Reading a nanobody interface on a phage head morphogenesis domain, one mutant at a time

The target is the phage head morphogenesis domain-containing protein from the Pseudomonas syringae group, possibly one domain of it. The binder is a nanobody, a single antibody domain that grips through three loops, CDR1, CDR2 and CDR3. The structures and binding outcomes here are all computed from predicted interfaces; none has been measured. Residues are numbered sequentially along each chain.

Target sequence: MKRELDLKTQVSDEELNAMRMRNLEADIAEYSRLGFEVLYMHLSGLSSVSRRSHVERSGELFTGQEMIDWWSREENSVACRCSFAAVMVDQDGKPRSELLVTRVRQARDKWLAG

Starting nanobody: QVQLQESGGGLVQAGGSLRLSCAASGSTSGIRSTGWYRQAPGKLRELVAAIMSSGFTKYADSVKGRFTISRDNAKNTVYLQMNSLKAEDTAVYYCNAFKSLGYDEDDYWGQGTQVTVSS

A model of the two together, with the target as the first chain:
Amino acid sequence: MKRELDLKTQVSDEELNAMRMRNLEADIAEYSRLGFEVLYMHLSGLSSVSRRSHVERSGELFTGQEMIDWWSREENSVACRCSFAAVMVDQDGKPRSELLVTRVRQARDKWLAG
Amino acid sequence: QVQLQESGGGLVQAGGSLRLSCAASGSTSGIRSTGWYRQAPGKLRELVAAIMSSGFTKYADSVKGRFTISRDNAKNTVYLQMNSLKAEDTAVYYCNAFKSLGYDEDDYWGQGTQVTVSS
Repeated sequence: MKRELDLKTQVSDEELNAMRMRNLEADIAEYSRLGFEVLYMHLSGLSSVSRRSHVERSGELFTGQEMIDWWSREENSVACRCSFAAVMVDQDGKPRSELLVTRVRQARDKWLAG
Repeated sequence: QVQLQESGGGLVQAGGSLRLSCAASGSTSGIRSTGWYRQAPGKLRELVAAIMSSGFTKYADSVKGRFTISRDNAKNTVYLQMNSLKAEDTAVYYCNAFKSLGYDEDDYWGQGTQVTVSS
């Protein structure tokens, strides 16, 4: 049962998304300024309340603009607690190290199977 | 509100090694990158190496394989290990930190430390 006090201690969906978008935009700008070749991996917390459509994105790679566009849509940003991580890639968009991506996708696939 | 203190510069023979340190103090939350730049007399300041908060690193082609940037989060310190030094590495080395937190975006620079490589 949700209590009024619990609601008062939580960041609103709008505030959370503003923070997430600003951090994303700052990272995009700095990685670009320093000449890194990166894509951004979507990260779900894989909790019991995670939306399946958001979990399916977990471990997948997107451009910075694709991440901005996706969270700019209210249907995606409302109640979303997902995050992101930069992944270094080669000129073809392939991760230079596949370890983290593989681990995230394995966790996602386990969540989806269960 | 971020202070950067460089150390480790000096005079060294070609082929030798030095380790530069950049200790950050003050309001260090929100630092997105820390890097080393160098400037030789009559030349533009150039990026030598950078480390992102994620841990990803970038190196200038001229130092790749010889220099290593690393970070000790417990000490708020970034290091530049410089091996196989060449005369061309002679420059003033500057530490830089880029901070973005809230609406504040700032670059912070150290005062620089001289590295001189003798032949």

In the starting model, the nanobody sits on target helix residues N23 to L34, the loop residues G35 and F36, and the strand residues A86, V87 and M88. In CDR1, R32 forms a salt bridge with the target's D27 and a hydrogen bond to N23, while S33 hydrogen-bonds to E30. CDR2 covers the greasier side: A50 meets L34, M52 lies against E30, Y31 and F36, and F56 reaches Y31, F36 and the strand. S54 hydrogen-bonds to Y31, and K58 to the backbone of G35. Framework residue Y37 hydrogen-bonds to R33, and CDR3 adds F98 against E30. Each mutant below is compared with the current lead, which at first is this design.

What happens with S33D+L101M+G102R? In CDR1, S33 hydrogen-bonds to the target's E30; in CDR3, L101 has no steady contact and G102 only grazes R22. This mutant is predicted to be strongly harmful, and the lead stays. The model gives no reliable placement, so there are no new contacts to read. One plausible factor is that S33D sets a negative charge near the negative E30, but the three edits cannot be separated.

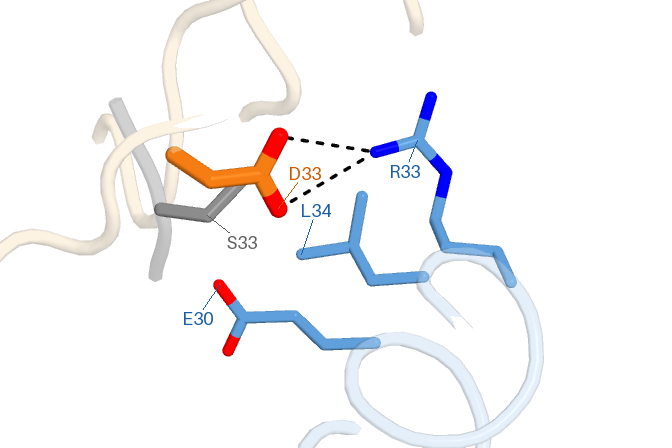
Close-up of S33D near the target's E30, R33 and L34, with the old side chain gray, the new one orange and the target's residues blue. In every panel, a dashed line is a polar contact in that particular model; only those that persist from model to model count as bonds in the text.

How does F56W+K58V+L101W fare? F56 in CDR2 lies against the target's Y31, F36, A86, V87 and M88. Its neighbor K58 touches G35 and F36 and hydrogen-bonds to the backbone of G35, while L101 in CDR3 touches nothing steadily. The mutant comes out far behind in the prediction, again without a dependable pose. Valine cannot make lysine's side-chain hydrogen bond, which may contribute, though the bulkier tryptophans are also suspects.

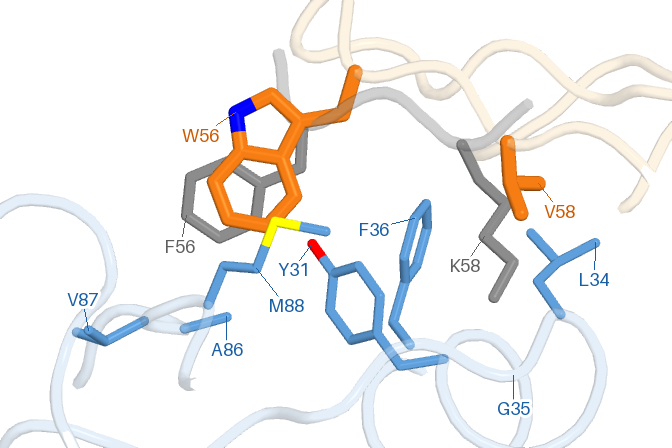
Close-up of F56W and K58V near the target's Y31, L34, G35, F36, A86, V87 and M88.

Does S100A matter? S100, in CDR3, makes only slight contact with the target's A26. The edit is predicted to be harmless, with no real change in either direction, and the lead is kept. A100 still grazes A26, and R32 now also rests against N23. Removing a hydroxyl that had no steady partner probably costs little.

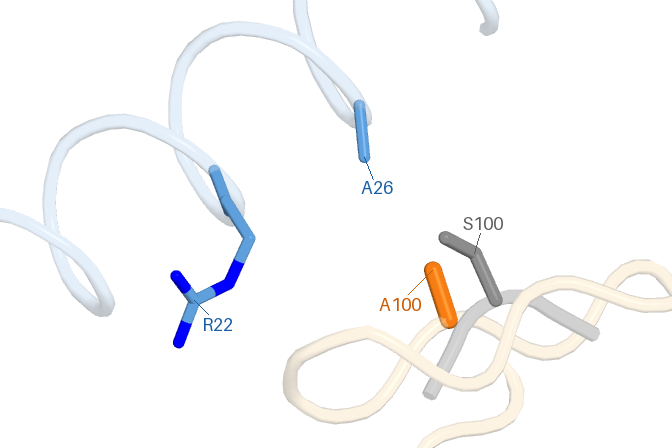
Close-up of S100A near the target's R22 and A26.

M52 sits in CDR2 against the target's E30, Y31 and F36. Can a phenylalanine replace it, as M52F? The prediction says no: this single edit is expected to weaken binding greatly. With no trustworthy pose, the contacts do not show why. Both side chains are greasy, so the likelier problem is shape, a rigid ring where a slim, flexible chain had fitted.

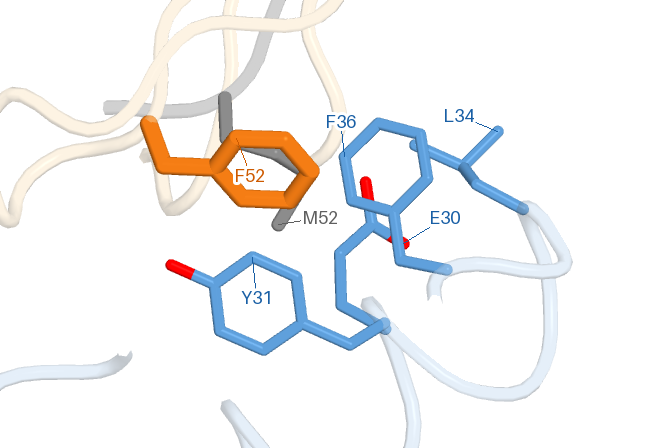
Close-up of M52F near the target's E30, Y31, L34 and F36.

What about S33L+F56Y+T57I? S33 hydrogen-bonds to the target's E30, F56 covers Y31, F36 and the strand residues A86 to M88, and T57, also in CDR2, brushes F36 and M88. Together the edits are predicted to be strongly harmful, and the current lead survives. No pose is reliable enough to compare. Leucine cannot replace serine's hydrogen bond, which could be part of the cause, but this mutant alone cannot say which edit is responsible.

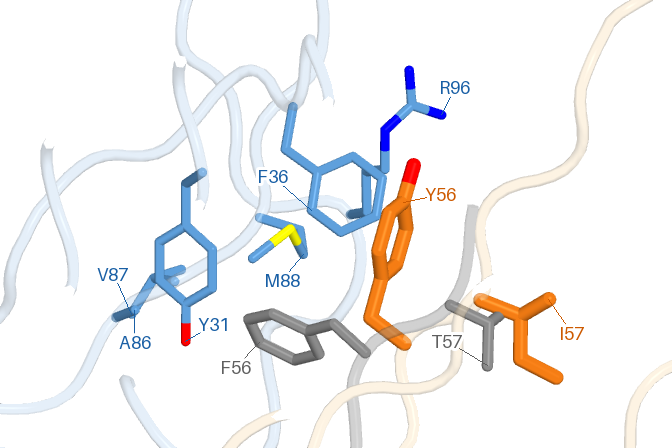
Close-up of F56Y and T57I near the target's Y31, F36, A86, V87, M88 and R96.

Would M52K+N96Q+S100D do better? M52 lies against the target's E30, Y31 and F36, while the CDR3 residues N96 and S100 have only slight contact with R33 and A26. The mutant falls far behind in the prediction and is dropped. Its pose is too uncertain to supply new contacts. Lysine is flexible like methionine but carries a charge, which may suit the greasy Y31 and F36 poorly; the CDR3 edits could also contribute.

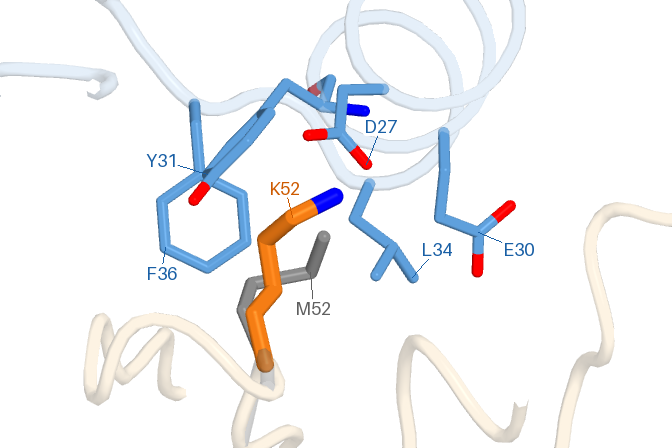
Close-up of M52K, laid onto the earlier design's pose, near the target's D27, E30, Y31, L34 and F36.

Now consider R32G+T57H+S100G. R32 makes the salt bridge with the target's D27, hydrogen-bonds to N23 and lies against A26; T57 and S100 make only passing contact. Is the arginine dispensable? The mutant is predicted to weaken binding severely, and no confident placement remains. Glycine has no side chain with which to hold D27 or N23, a likely reason for at least part of the loss, though R32G was not tried alone.

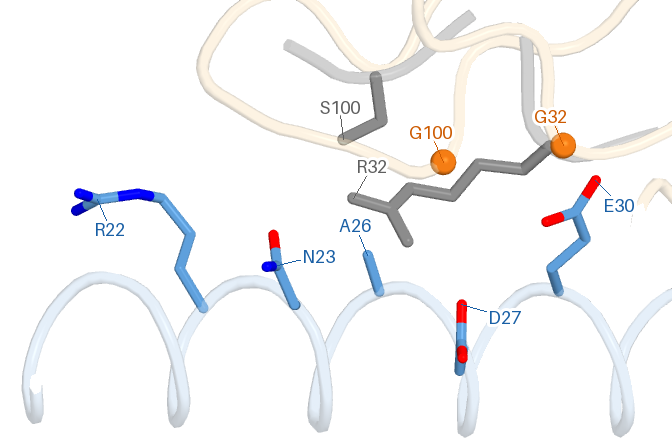
Close-up of R32G and S100G near the target's R22, N23, A26, D27 and E30.

Does T57A change anything? T57, in CDR2, lightly touches the target's F36 and M88. The edit is predicted to be harmless, leaving the lead in place. A57 keeps a slight touch on F36 and loses the one on M88. Contact that faint probably contributes little.

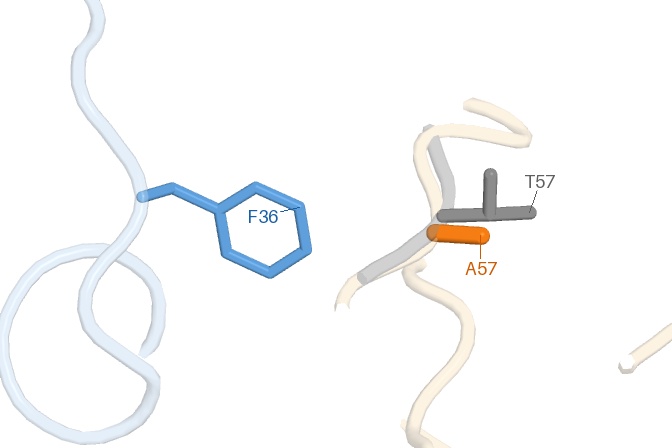
Close-up of T57A near the target's F36.

What should we expect from R32Q+S33H+M52F? R32 holds the target's D27 and N23, S33 hydrogen-bonds to E30, and M52 rests on E30, Y31 and F36. The combination comes out far behind in the prediction, with no usable pose. M52F was already strongly harmful alone, so it could account for the result. Glutamine also lacks the charge for a salt bridge with D27, but the separate effects of R32Q and S33H stay unknown.

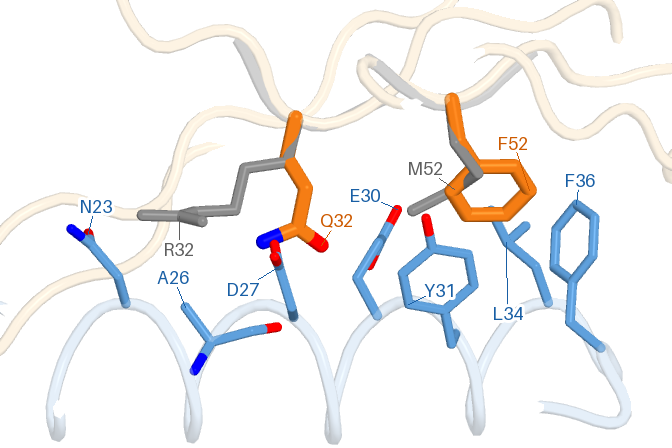
Close-up of R32Q and M52F, laid onto the earlier design's pose, near the target's N23, A26, D27, E30, Y31, L34 and F36.

S33L has appeared in company; what does it do alone? S33 hydrogen-bonds to the target's E30 from CDR1. By itself the edit is predicted to be strongly harmful, and the lead does not change. No firm pose shows where L33 goes. The simplest inference is that a greasy side chain, unable to hydrogen-bond, is a poor partner for the charged E30.

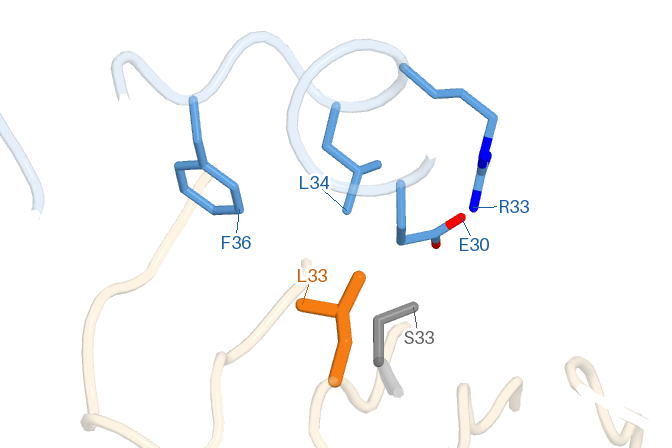
Close-up of S33L near the target's E30, R33, L34 and F36.

A50, at the start of CDR2's contact area, touches the target's L34. Is A50P helpful? Yes: it is predicted to strengthen binding, and P50 is carried forward in the new lead. P50 touches both L34 and F36, and L47 and M52 now also reach L34, while K58 loses its hydrogen bond to the backbone of G35. Proline offers more greasy surface than alanine, which probably suits L34 and F36.

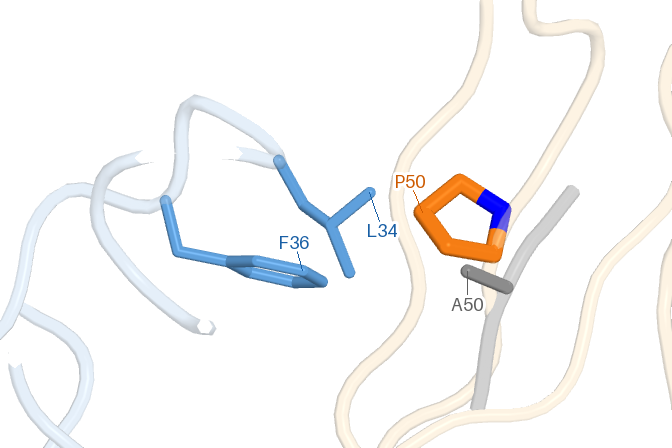
Close-up of A50P near the target's L34 and F36.

What if that edit is reversed, with two more added, as T28I+P50A+E105T? P50 touches the target's L34 and F36; T28 in CDR1 and E105 in CDR3 have no steady contact. The mutant is predicted to be strongly harmful, so P50 stays. A50 keeps only L34, M52 loses L34, and Y103 loses a hydrogen bond to R22, though K58 regains its bond to G35. Less greasy contact may explain some of this, but the contacts do not show what T28I and E105T add.

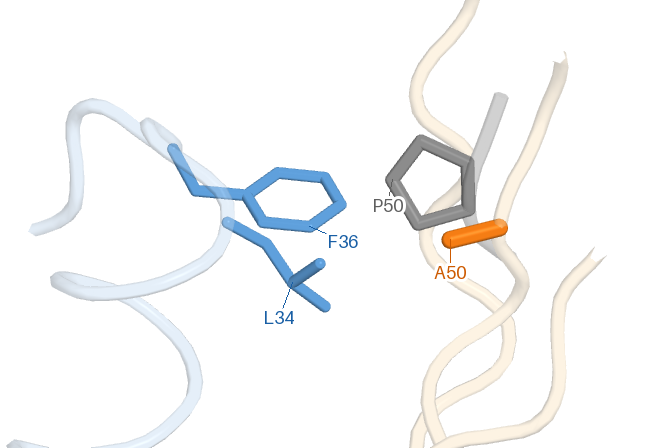
Close-up of P50A near the target's L34 and F36.

Can S54N stand in for serine? S54, in CDR2, hydrogen-bonds to the target's Y31. The edit is predicted to be harmless, neither gaining nor losing noticeably, and S54 stays in the lead. N54 still hydrogen-bonds to Y31, although Y103 loses its hydrogen bond to R22. Both side chains are polar, which likely explains the tolerance.

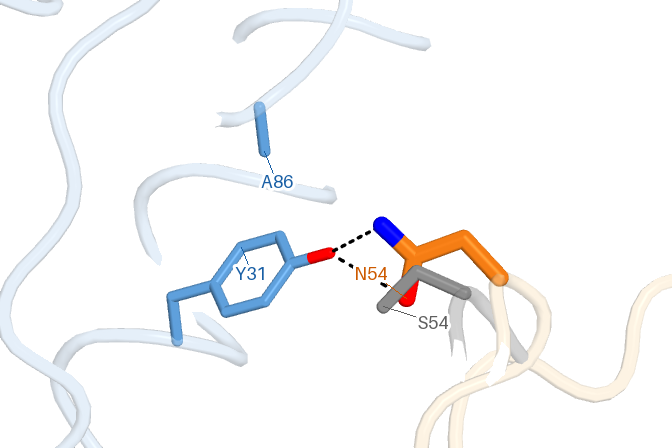
Close-up of S54N near the target's Y31 and A86.

Does a large side chain help at the CDR3 tip, as G102Y? G102 only grazes the target's R22. The prediction shows essentially no difference, and the lead keeps its glycine. Y102 also does no more than graze R22, so the added aromatic ring seems to find no useful partner.

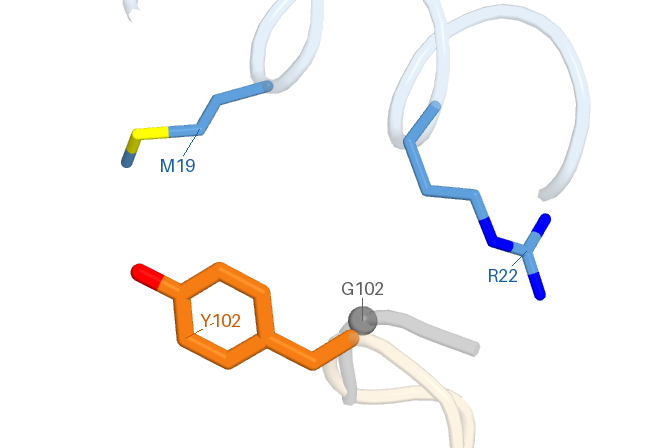
Close-up of G102Y near the target's M19 and R22.

What does F56Y+G102N+Y103P do? F56 covers the target's Y31, F36, A86, V87 and M88; G102 grazes R22, and Y103 hydrogen-bonds to it. The mutant comes out ahead in the prediction, and all three edits are carried forward with P50. Y56 keeps most of the greasy contact and hydrogen-bonds to the backbone of A86 and M88, while N102 and P103 touch nothing steadily. Tyrosine's added hydroxyl is a plausible source of the gain, but the edits were not separated.

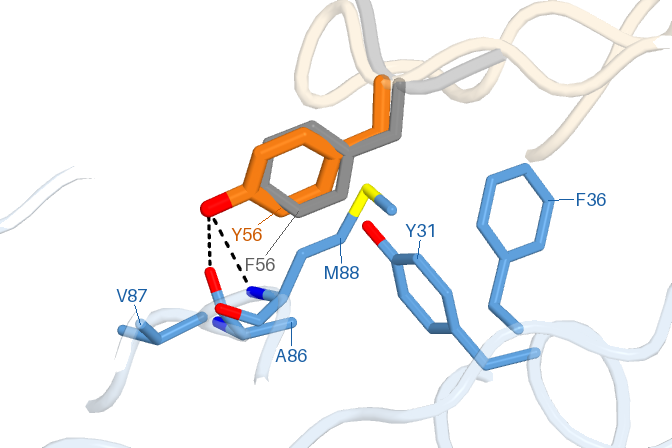
Close-up of F56Y near the target's Y31, F36, A86, V87 and M88.

Would a still larger aromatic serve, as Y56W? Y56 touches the target's Y31, F36, V87 and M88 and hydrogen-bonds to the backbone of A86 and M88. This single edit is predicted to weaken binding greatly, so Y56 remains. W56 still covers Y31, F36 and the strand, but both backbone hydrogen bonds are gone; M52 also loses E30, and S54 loses its bond to Y31. Greasy contact alone apparently does not make up for the lost polar ones.

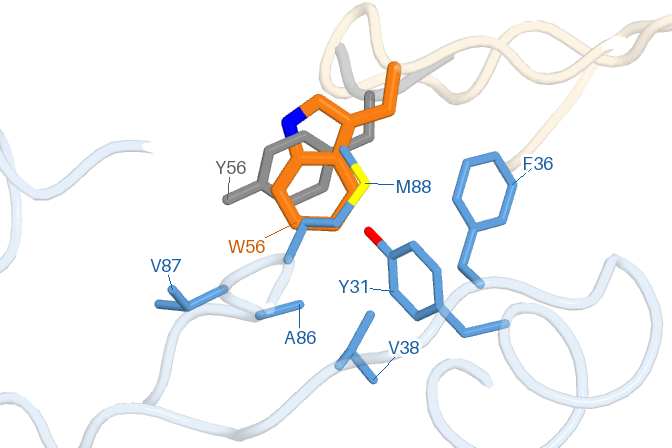
Close-up of Y56W near the target's Y31, F36, V38, A86, V87 and M88.

The best design overall is therefore the one carrying A50P+F56Y+G102N+Y103P, predicted to be far better than the start, with moderate confidence in its interface.

Final nanobody: QVQLQESGGGLVQAGGSLRLSCAASGSTSGIRSTGWYRQAPGKLRELVAPIMSSGYTKYADSVKGRFTISRDNAKNTVYLQMNSLKAEDTAVYYCNAFKSLNPDEDDYWGQGTQVTVSS

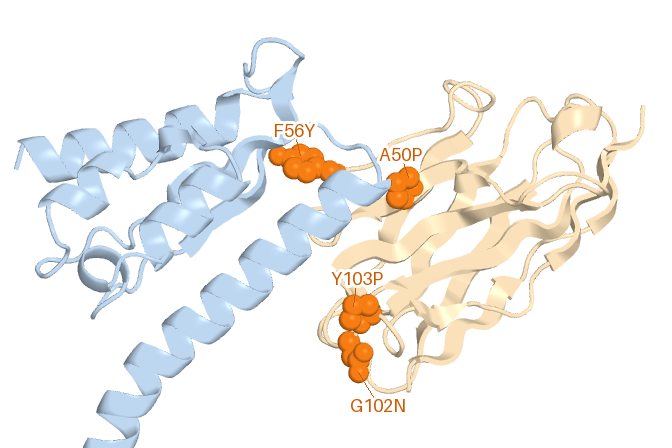
The whole final complex, with the target in pale blue, the binder in pale orange and the side chains that differ from the start as orange spheres.

What does this target want from a binder? The predictions favor a small polar residue at position 33, facing the target's E30; leucine fails there alone, while aspartate and histidine failed only in company. They favor keeping R32 opposite D27 and N23, though its replacements were never tested singly. In CDR2, position 50 favors proline against L34 and F36, and position 52 favors flexible, uncharged methionine: phenylalanine fails alone, lysine only in a group. Position 54 accepts serine or asparagine, both of which hydrogen-bond to Y31. At position 56, an aromatic that can also hydrogen-bond to the strand's backbone looks best: tyrosine clearly beats tryptophan, while its edge over phenylalanine is likely but not isolated. K58 still touches G35 and F36, but its hydrogen bond to G35 appears dispensable. Positions 57 and 100 tolerate alanine, and the CDR3 tip near R22 seems to matter little. Above all, avoid greasy bulk at 33, a rigid ring at 52 and tryptophan at 56.